Scientist: The target is the hydrogenase maturation factor HypA from Shewanella: MHEFSIVEALLEQCERLAREQGAIGVTQVKVQLGEVSGVEPSLLATAFDGFKLGSLCERAELELEIVPLTLACNDCGASGPAHNRSMICPQCQGINTRTLTGEELLLARLELELPGDTSPLSAN

The starting minibinder is: QRLVIDLPPRRWRLDLEEYEEALAALRPVVPEDAVEEAFDEFFRAAEESEEGLRVFREAFREFQRRVREHPDDPEEIFREFHQASRDWIRRQ

A model of the two together, with the target as the first chain:
Amino acid sequence: MHEFSIVEALLEQCERLAREQGAIGVTQVKVQLGEVSGVEPSLLATAFDGFKLGSLCERAELELEIVPLTLACNDCGASGPAHNRSMICPQCQGINTRTLTGEELLLARLELELPGDTSPLSAN
Amino acid sequence: QRLVIDLPPRRWRLDLEEYEEALAALRPVVPEDAVEEAFDEFFRAAEESEEGLRVFREAFREFQRRVREHPDDPEEIFREFHQASRDWIRRQ
């Protein structure tokens, strides 16, 4: 099950990063999700909300940034948004295009709660 | 105290290796649609409560672990998972 495995990997990565920083909790998790990634956003969000319970991410809010499909044309050099998720260049209508964005599945940002003191390495 | 970490795409792609290993082991012997349908059925019942979601997550993690550690018999591992999930659903 694709979305459940994504959430498990996401939580594991977030907890690992949080532990490396000495955090006591994760408060926000931002994921960039391409609109043609094949991942269902509502299922991903629901699975995250259930799977985070009992973890460092228990109070975390998931932010999904949907990344639209954008193309670059190898023939005319134009780039821009695809229409109807088509791989056709919107300028020259050629088919010699490549994806610039829209396939993402990335952990983009993490907000952490640290203990109520400054870093031990501070000169203070 | 709050710390915000912005993650460059190159270094912070999600690692789905365990999922991919489980799917690869199952693909020759269990249709992917059957696996997906079983997980969806279980999740839909489980999402009704916090306890159900906890049960689902542990069962999912156990399934991935078993397929990884016993790659020579993934069909039986899936059948046991599926039966256990349906037994749990019946008790709800």

How does it sit?

Colleague: The binder's opening strand pairs with the target strand spanning A108 to L114, and the following loop covers target L10, L17, L105 and L106. Its helices surround the target's first helix, with binder F39, F43, F56 and F60 gathered on target F4. All structures and outcomes here are computed predictions, with nothing measured.

Scientist: That is our first reference. Binder Q1 touches target L114, I5 target Q21, Y19 target M1, H2 and S5, and F43 target F4, L43, T46 and A47. Can Q1H/I5K/Y19M/F43S out-bind it?

Colleague: No, it is predicted to fall short. K5 hydrogen-bonds to target Q21, but two backbone bonds disappear, M19 only grazes target S5, and S43 keeps only target F4. Lost strand pairing and aromatic packing may both matter.

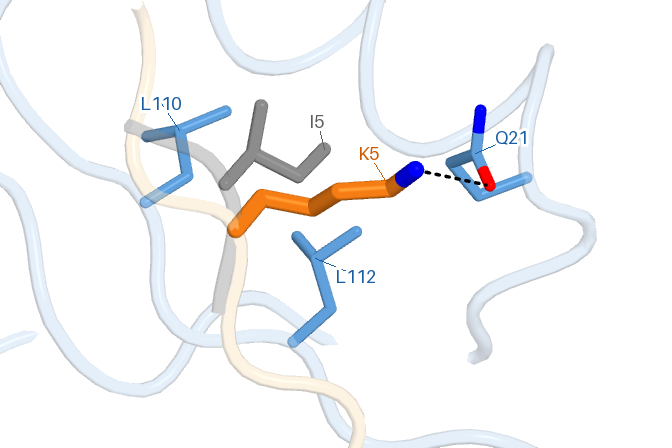
I5K beside target Q21, L110 and L112, with the old side chain gray, the new one orange and target residues blue. Dashes in these pictures mark polar contacts in a single prediction; the discussion ignores those that don't recur across predictions.

Scientist: I5 also pairs with target L110, while R13 touches target L106 and E36 target M1. Would you expect I5F/R13W/E36I to help engagement?

Colleague: No, it should hinder it greatly. No reliable pose emerges, so contacts cannot explain why.

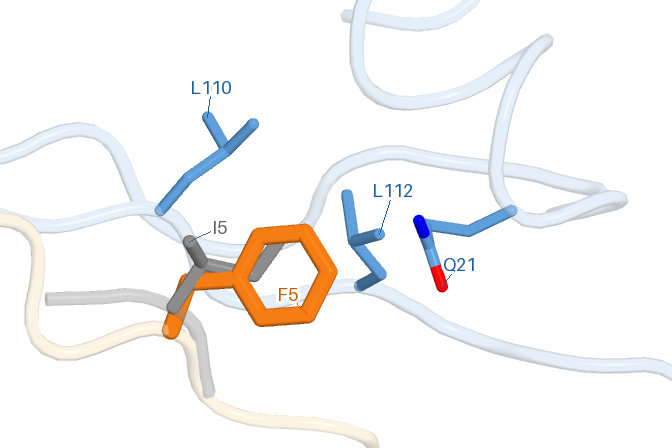
I5F beside target Q21, L110 and L112.

Scientist: I5L/F39H changes that strand position and a ring lying against target M1 and F4. Is it a downgrade?

Colleague: No, essentially a lateral move in predicted binding. L5 keeps the backbone bond and touches target L112, while H39 retains target F4. Preserving the pairing and a ring may suffice.

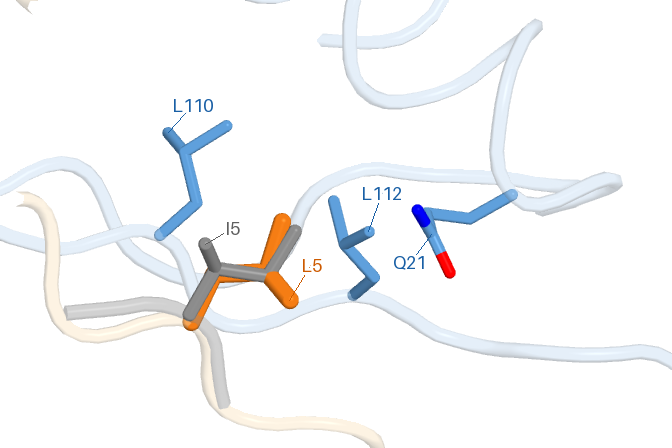
I5L beside target Q21, L110 and L112.

Scientist: R61 forms a salt bridge with target E8. Does I5V/E36D/R61K favour or disfavour binding?

Colleague: Neither, as modelled. V5 still pairs with target L110, K61 keeps the bridge, and D36 skims target M1. These conservative mutations apparently preserve enough.

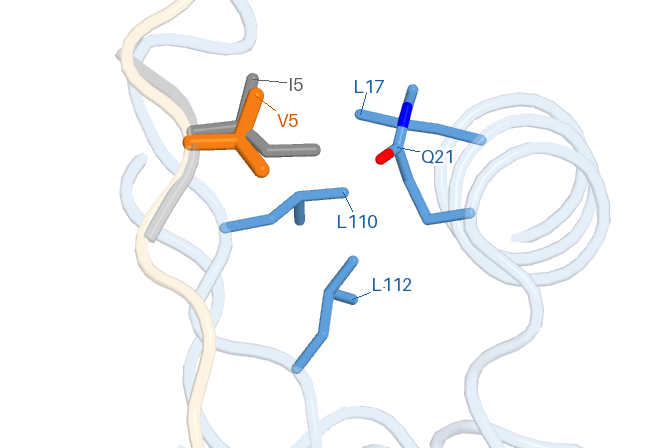
I5V among target L17, Q21, L110 and L112.

Scientist: Q1 pairs with target L114, Y19 bonds to the target's first two residues, and R57 contacts target E8 and F51. Would Q1R/Y19F/R57E loosen the hold?

Colleague: Yes, the predicted hold loosens sharply, leaving no dependable pose. E57 might repel target E8, though that mutation is not isolated.

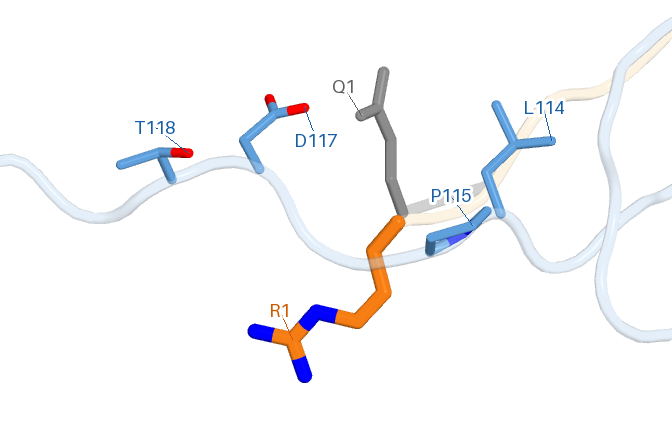
Q1R near target L114, P115, D117 and T118.

Scientist: E50 rests on target L53, and F56 on target F4 and F51. Can E50D/F56Y/R57E out-bind the reference?

Colleague: No, it is predicted to fall far short, again without a trustworthy pose. Sharing R57E with the previous variant strengthens the suspicion of charge repulsion.

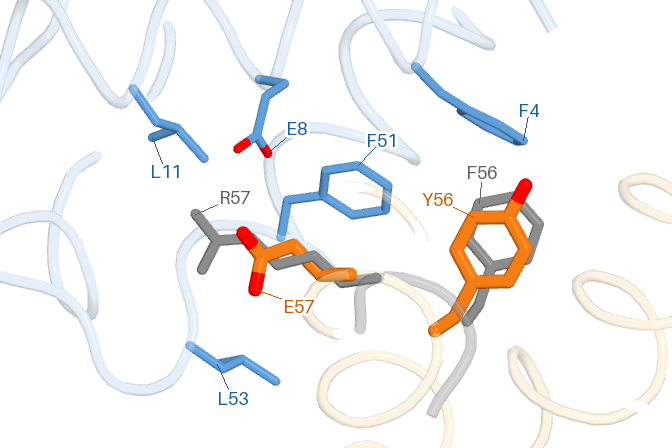
R57E and F56Y with target F4, E8, L11, F51 and L53.

Scientist: P9 lies on target L106. Would changing it with three familiar positions, as I5V/P9E/Y19N/F56V, help engagement?

Colleague: No, it should hinder it. E9 still touches target L106 and N19 target S5, but V56 loses target F4. Valine may be too small to fill the aromatic cluster.

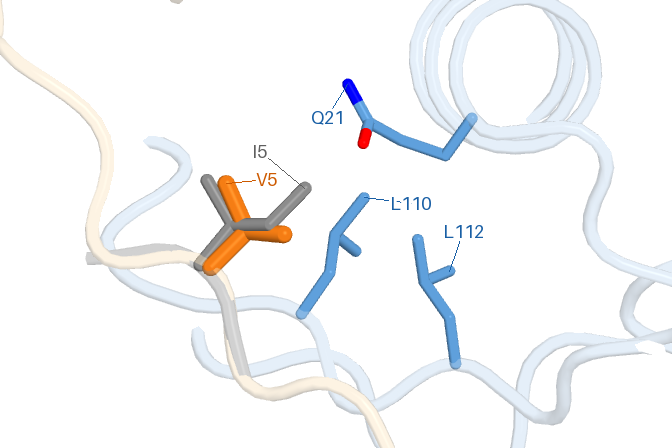
I5V beside target Q21, L110 and L112.

Scientist: R2 bridges to target E111, and D6 to target R109. Should R2K/D6R/Y19N be considered a downgrade?

Colleague: No, predicted binding stays about level. K2 keeps its bridge, while R6 puts like charge near target R109. New hydrogen bonds from binder E20 to target H2 and S5 may compensate. Y19N is tolerable here, so it need not explain the previous loss.

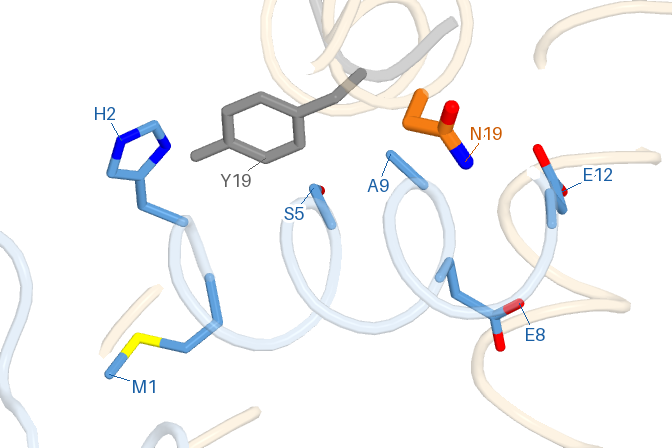
Y19N with target M1, H2, S5, E8, A9 and E12.

Scientist: In the loop, R11 has no lasting contact and L14 touches target L10 and L105. Comment on whether R11P/L14I favours binding.

Colleague: It favours predicted binding and becomes the reference. P11 meets target Q32, L106 and A108. I14 adds target A9, V31, L106 and L107, plus a backbone bond to target L105. Rigid proline and strand-favouring isoleucine may together settle the loop along the target strand.

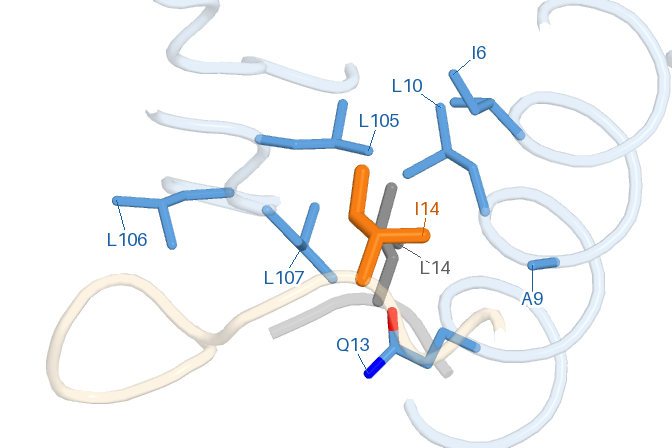
L14I among target I6, A9, L10, Q13, L105, L106 and L107.

Scientist: Beside that well-packed I14, D15 brushes target A9 and Q13. Would I14L/D15H loosen the hold?

Colleague: Yes, greatly, in the prediction. L14 has no stable contact, and H15 only skims target A9 and R16. Isoleucine's shape may matter, but leucine packs here in the starting design, so H15 or the P11 context could contribute.

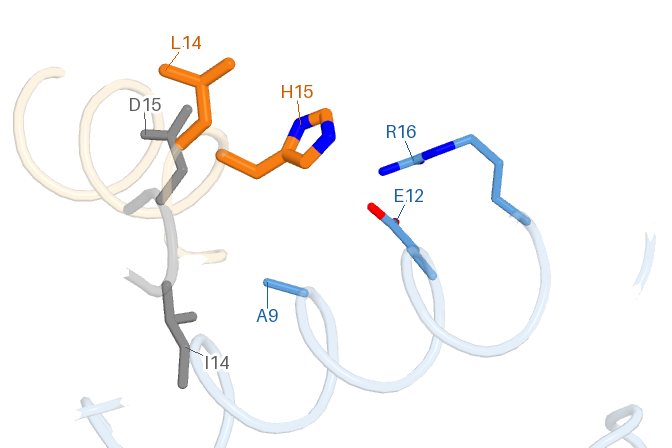
I14L and D15H near target A9, E12 and R16, with the old binder overlaid on the new pose.

Scientist: R10 grazes target L107, and R13 leans on target L106. Can R10M/R13K out-bind the reference?

Colleague: No, its computed binding falls short. M10 adds nothing, K13 leaves target L106, and neighbouring loop contacts go. The arginines may help position the loop.

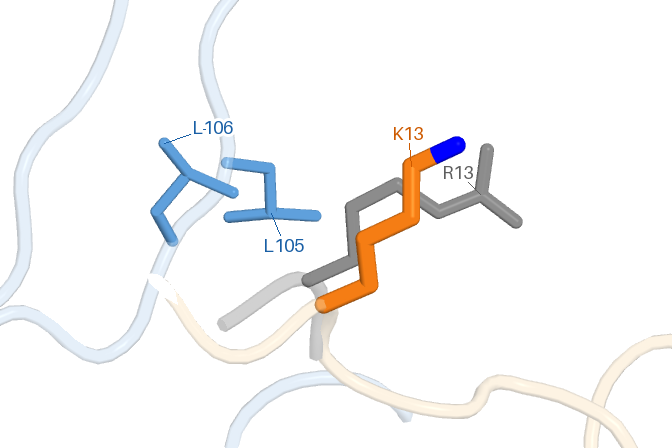
R13K beside target L105 and L106.

Scientist: R2 and V4 touch target E111, P11 target Q32, L106 and A108, and W12 target L17 and L107. Would R2A/V4D/P11L/W12A help engagement?

Colleague: Yes, it should help, and all four carry forward. A2 gives up a salt bridge, but D4 gains one with target R109, despite nearby target E111. Binder L11 makes a backbone hydrogen bond with target Q13, and A12 touches target L106 while still pairing with target L107. The new bridge and a less bulky loop are plausible reasons.

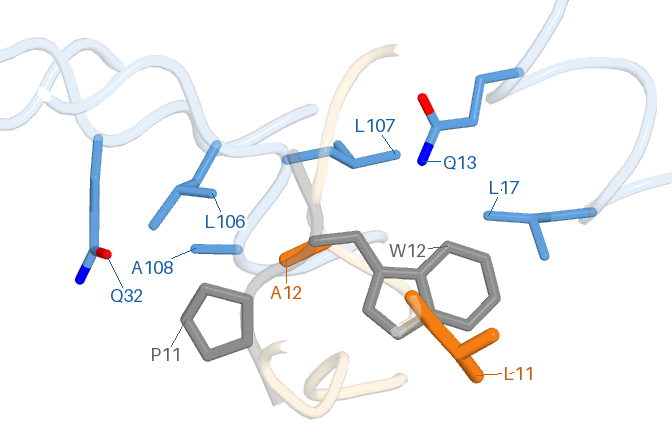
W12A and P11L with target Q13, L17, Q32, L106, L107 and A108.

Scientist: A2 now grazes target L112, and E18 has no steady partner. Is A2R/A12W/E18P, which restores two earlier residues, a downgrade?

Colleague: Yes, a predicted downgrade. R2 regains target E111 and W12 contacts target L107, but packing thins elsewhere. Proline may disturb the binder's first helix, or tryptophan may crowd the loop.

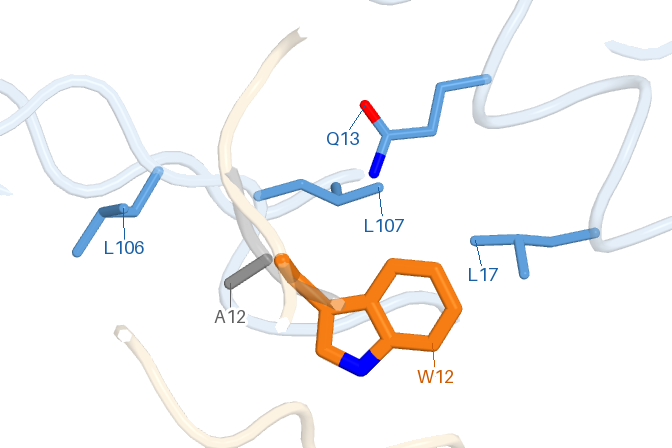
A12W beside target Q13, L17, L106 and L107.

Scientist: L3 touches target Q21, L112 and L114, and F39 target M1 and F4. Does L3V/F39M favour or disfavour binding?

Colleague: It is expected to do neither. V3 keeps its backbone bond to target L112, and M39 still covers target F4. Both positions seem to tolerate trimmed packing.

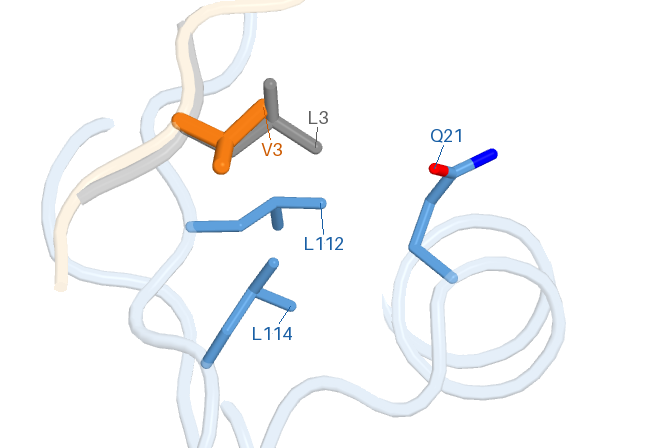
L3V beside target Q21, L112 and L114.

Scientist: E20 hydrogen-bonds to target H2, and E47 brushes target T46. Would E20V/E47Q loosen the hold?

Colleague: Yes, the modelled hold is far looser. Q47 sits much as before, but V20 lands on target A9, L10 and L105, the patch binder I14 occupies in the reference. That suggests a shifted, poorer pose.

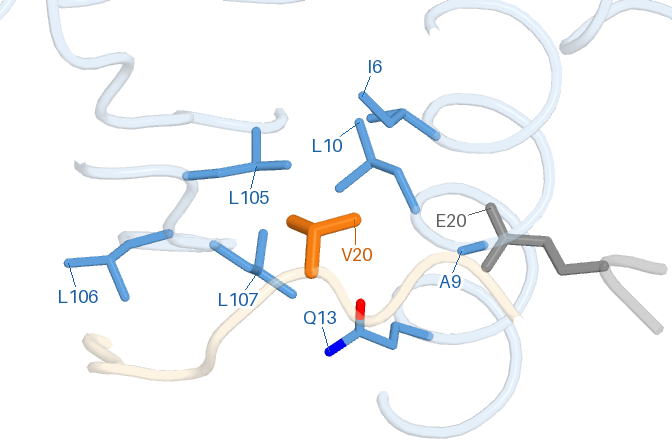
E20V with target I6, A9, L10, Q13, L105, L106 and L107, the old binder overlaid on the new pose.

Scientist: Y19 now lies along target S5, E8 and A9, with Q1 and E47 placed as before. Can Q1I/Y19L/E47T out-bind the reference?

Colleague: No, it is predicted to fall far short. I1 keeps the pairing and T47 still skims target T46, but L19 retains only packing on target S5. Losing the tyrosine may be costly in this pose, although the starting design can tolerate asparagine there.

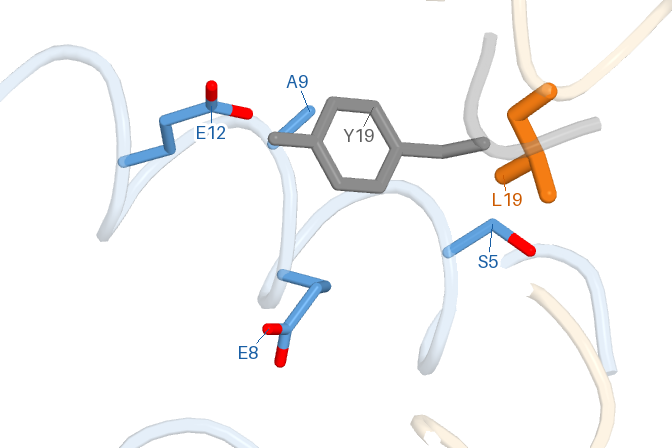
Y19L beside target S5, E8, A9 and E12.

Scientist: E20Q/R57T alters the partners of target H2 and of target E8 and F51. Would it help engagement?

Colleague: No, it should hinder it. Q20 loses steady contact, and T57 touches target F51 without the salt bridge or hydrogen bond. Either loss of polar contacts could be responsible.

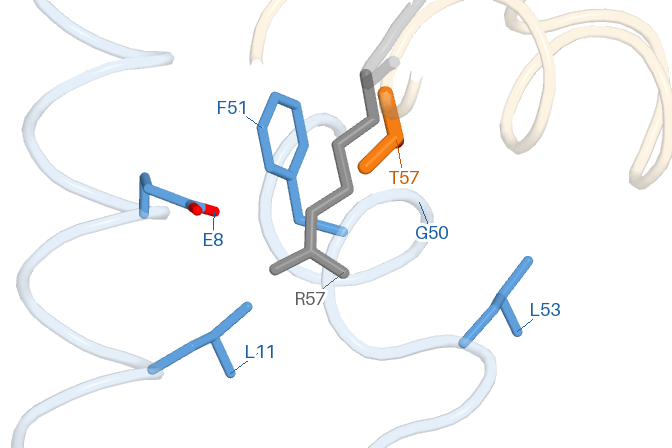
R57T with target E8, L11, G50, F51 and L53.

Scientist: E36 touches target M1, while binder D40 and R54, on the second and third helices, have no lasting contacts. Should E36D/D40R/R54I be considered a downgrade?

Colleague: No, a predicted upgrade, and the new reference. D36 hydrogen-bonds to the backbone of target M1, R40 lies on that methionine and bridges to target E40, and I54 meets target L53. Binder R57 loses its bridge but gains a bond to the target L53 backbone. Since E36D also appears in a neutral variant, the complementary charge and added hydrophobic contact seem likelier causes.

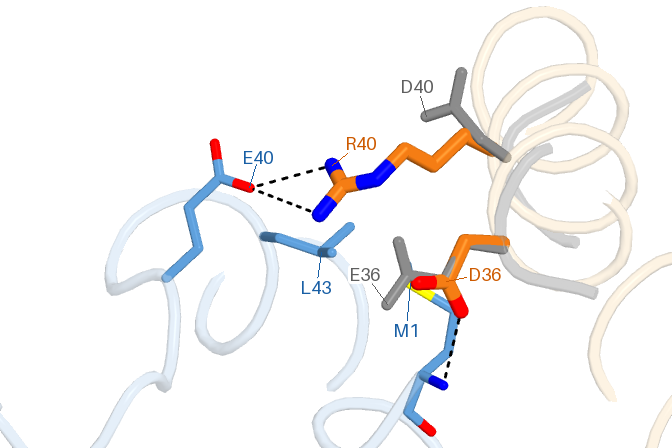
D40R and E36D beside target M1, E40 and L43.

Scientist: Which design is best overall?

Colleague: That one, carrying R2A/V4D/R11L/W12A/L14I/E36D/D40R/R54I. It has a confidently modelled interface and far better predicted binding than the start: QALDIDLPPRLARIDLEEYEEALAALRPVVPEDAVDEAFREFFRAAEESEEGLIVFREAFREFQRRVREHPDDPEEIFREFHQASRDWIRRQ

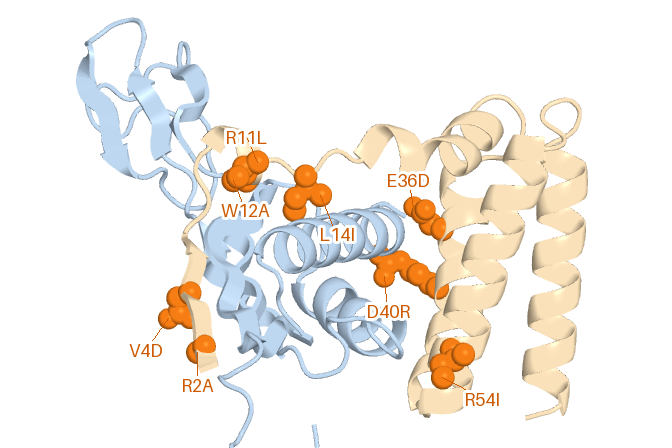
The final complex, with the target pale blue, the binder pale orange and side chains changed from the start as orange spheres.

Scientist: What does this target want from a binder?

Colleague: The predictions favour a paired strand combined with a helical grip, though grouped mutations leave individual credit uncertain. The strand keeps its backbone bonds with aliphatic residues at binder positions 3 and 5, while acids at 4 and 6 face target R109. The favoured loop has a small residue at 12 and isoleucine at 14, against target L10 and L105.

On the helices, they favour phenylalanines at 43, 56 and 60 around target F4, with more freedom at 39. Binder Y19 and E20 line the target's first helix, R40 complements target E40, I54 covers target L53, and basic residues at 57 and 61 suit the region around target E8.

They argue against acid at binder position 57, small residues at 43 or 56, proline at 18, and replacing E20 or, in the later pose, Y19.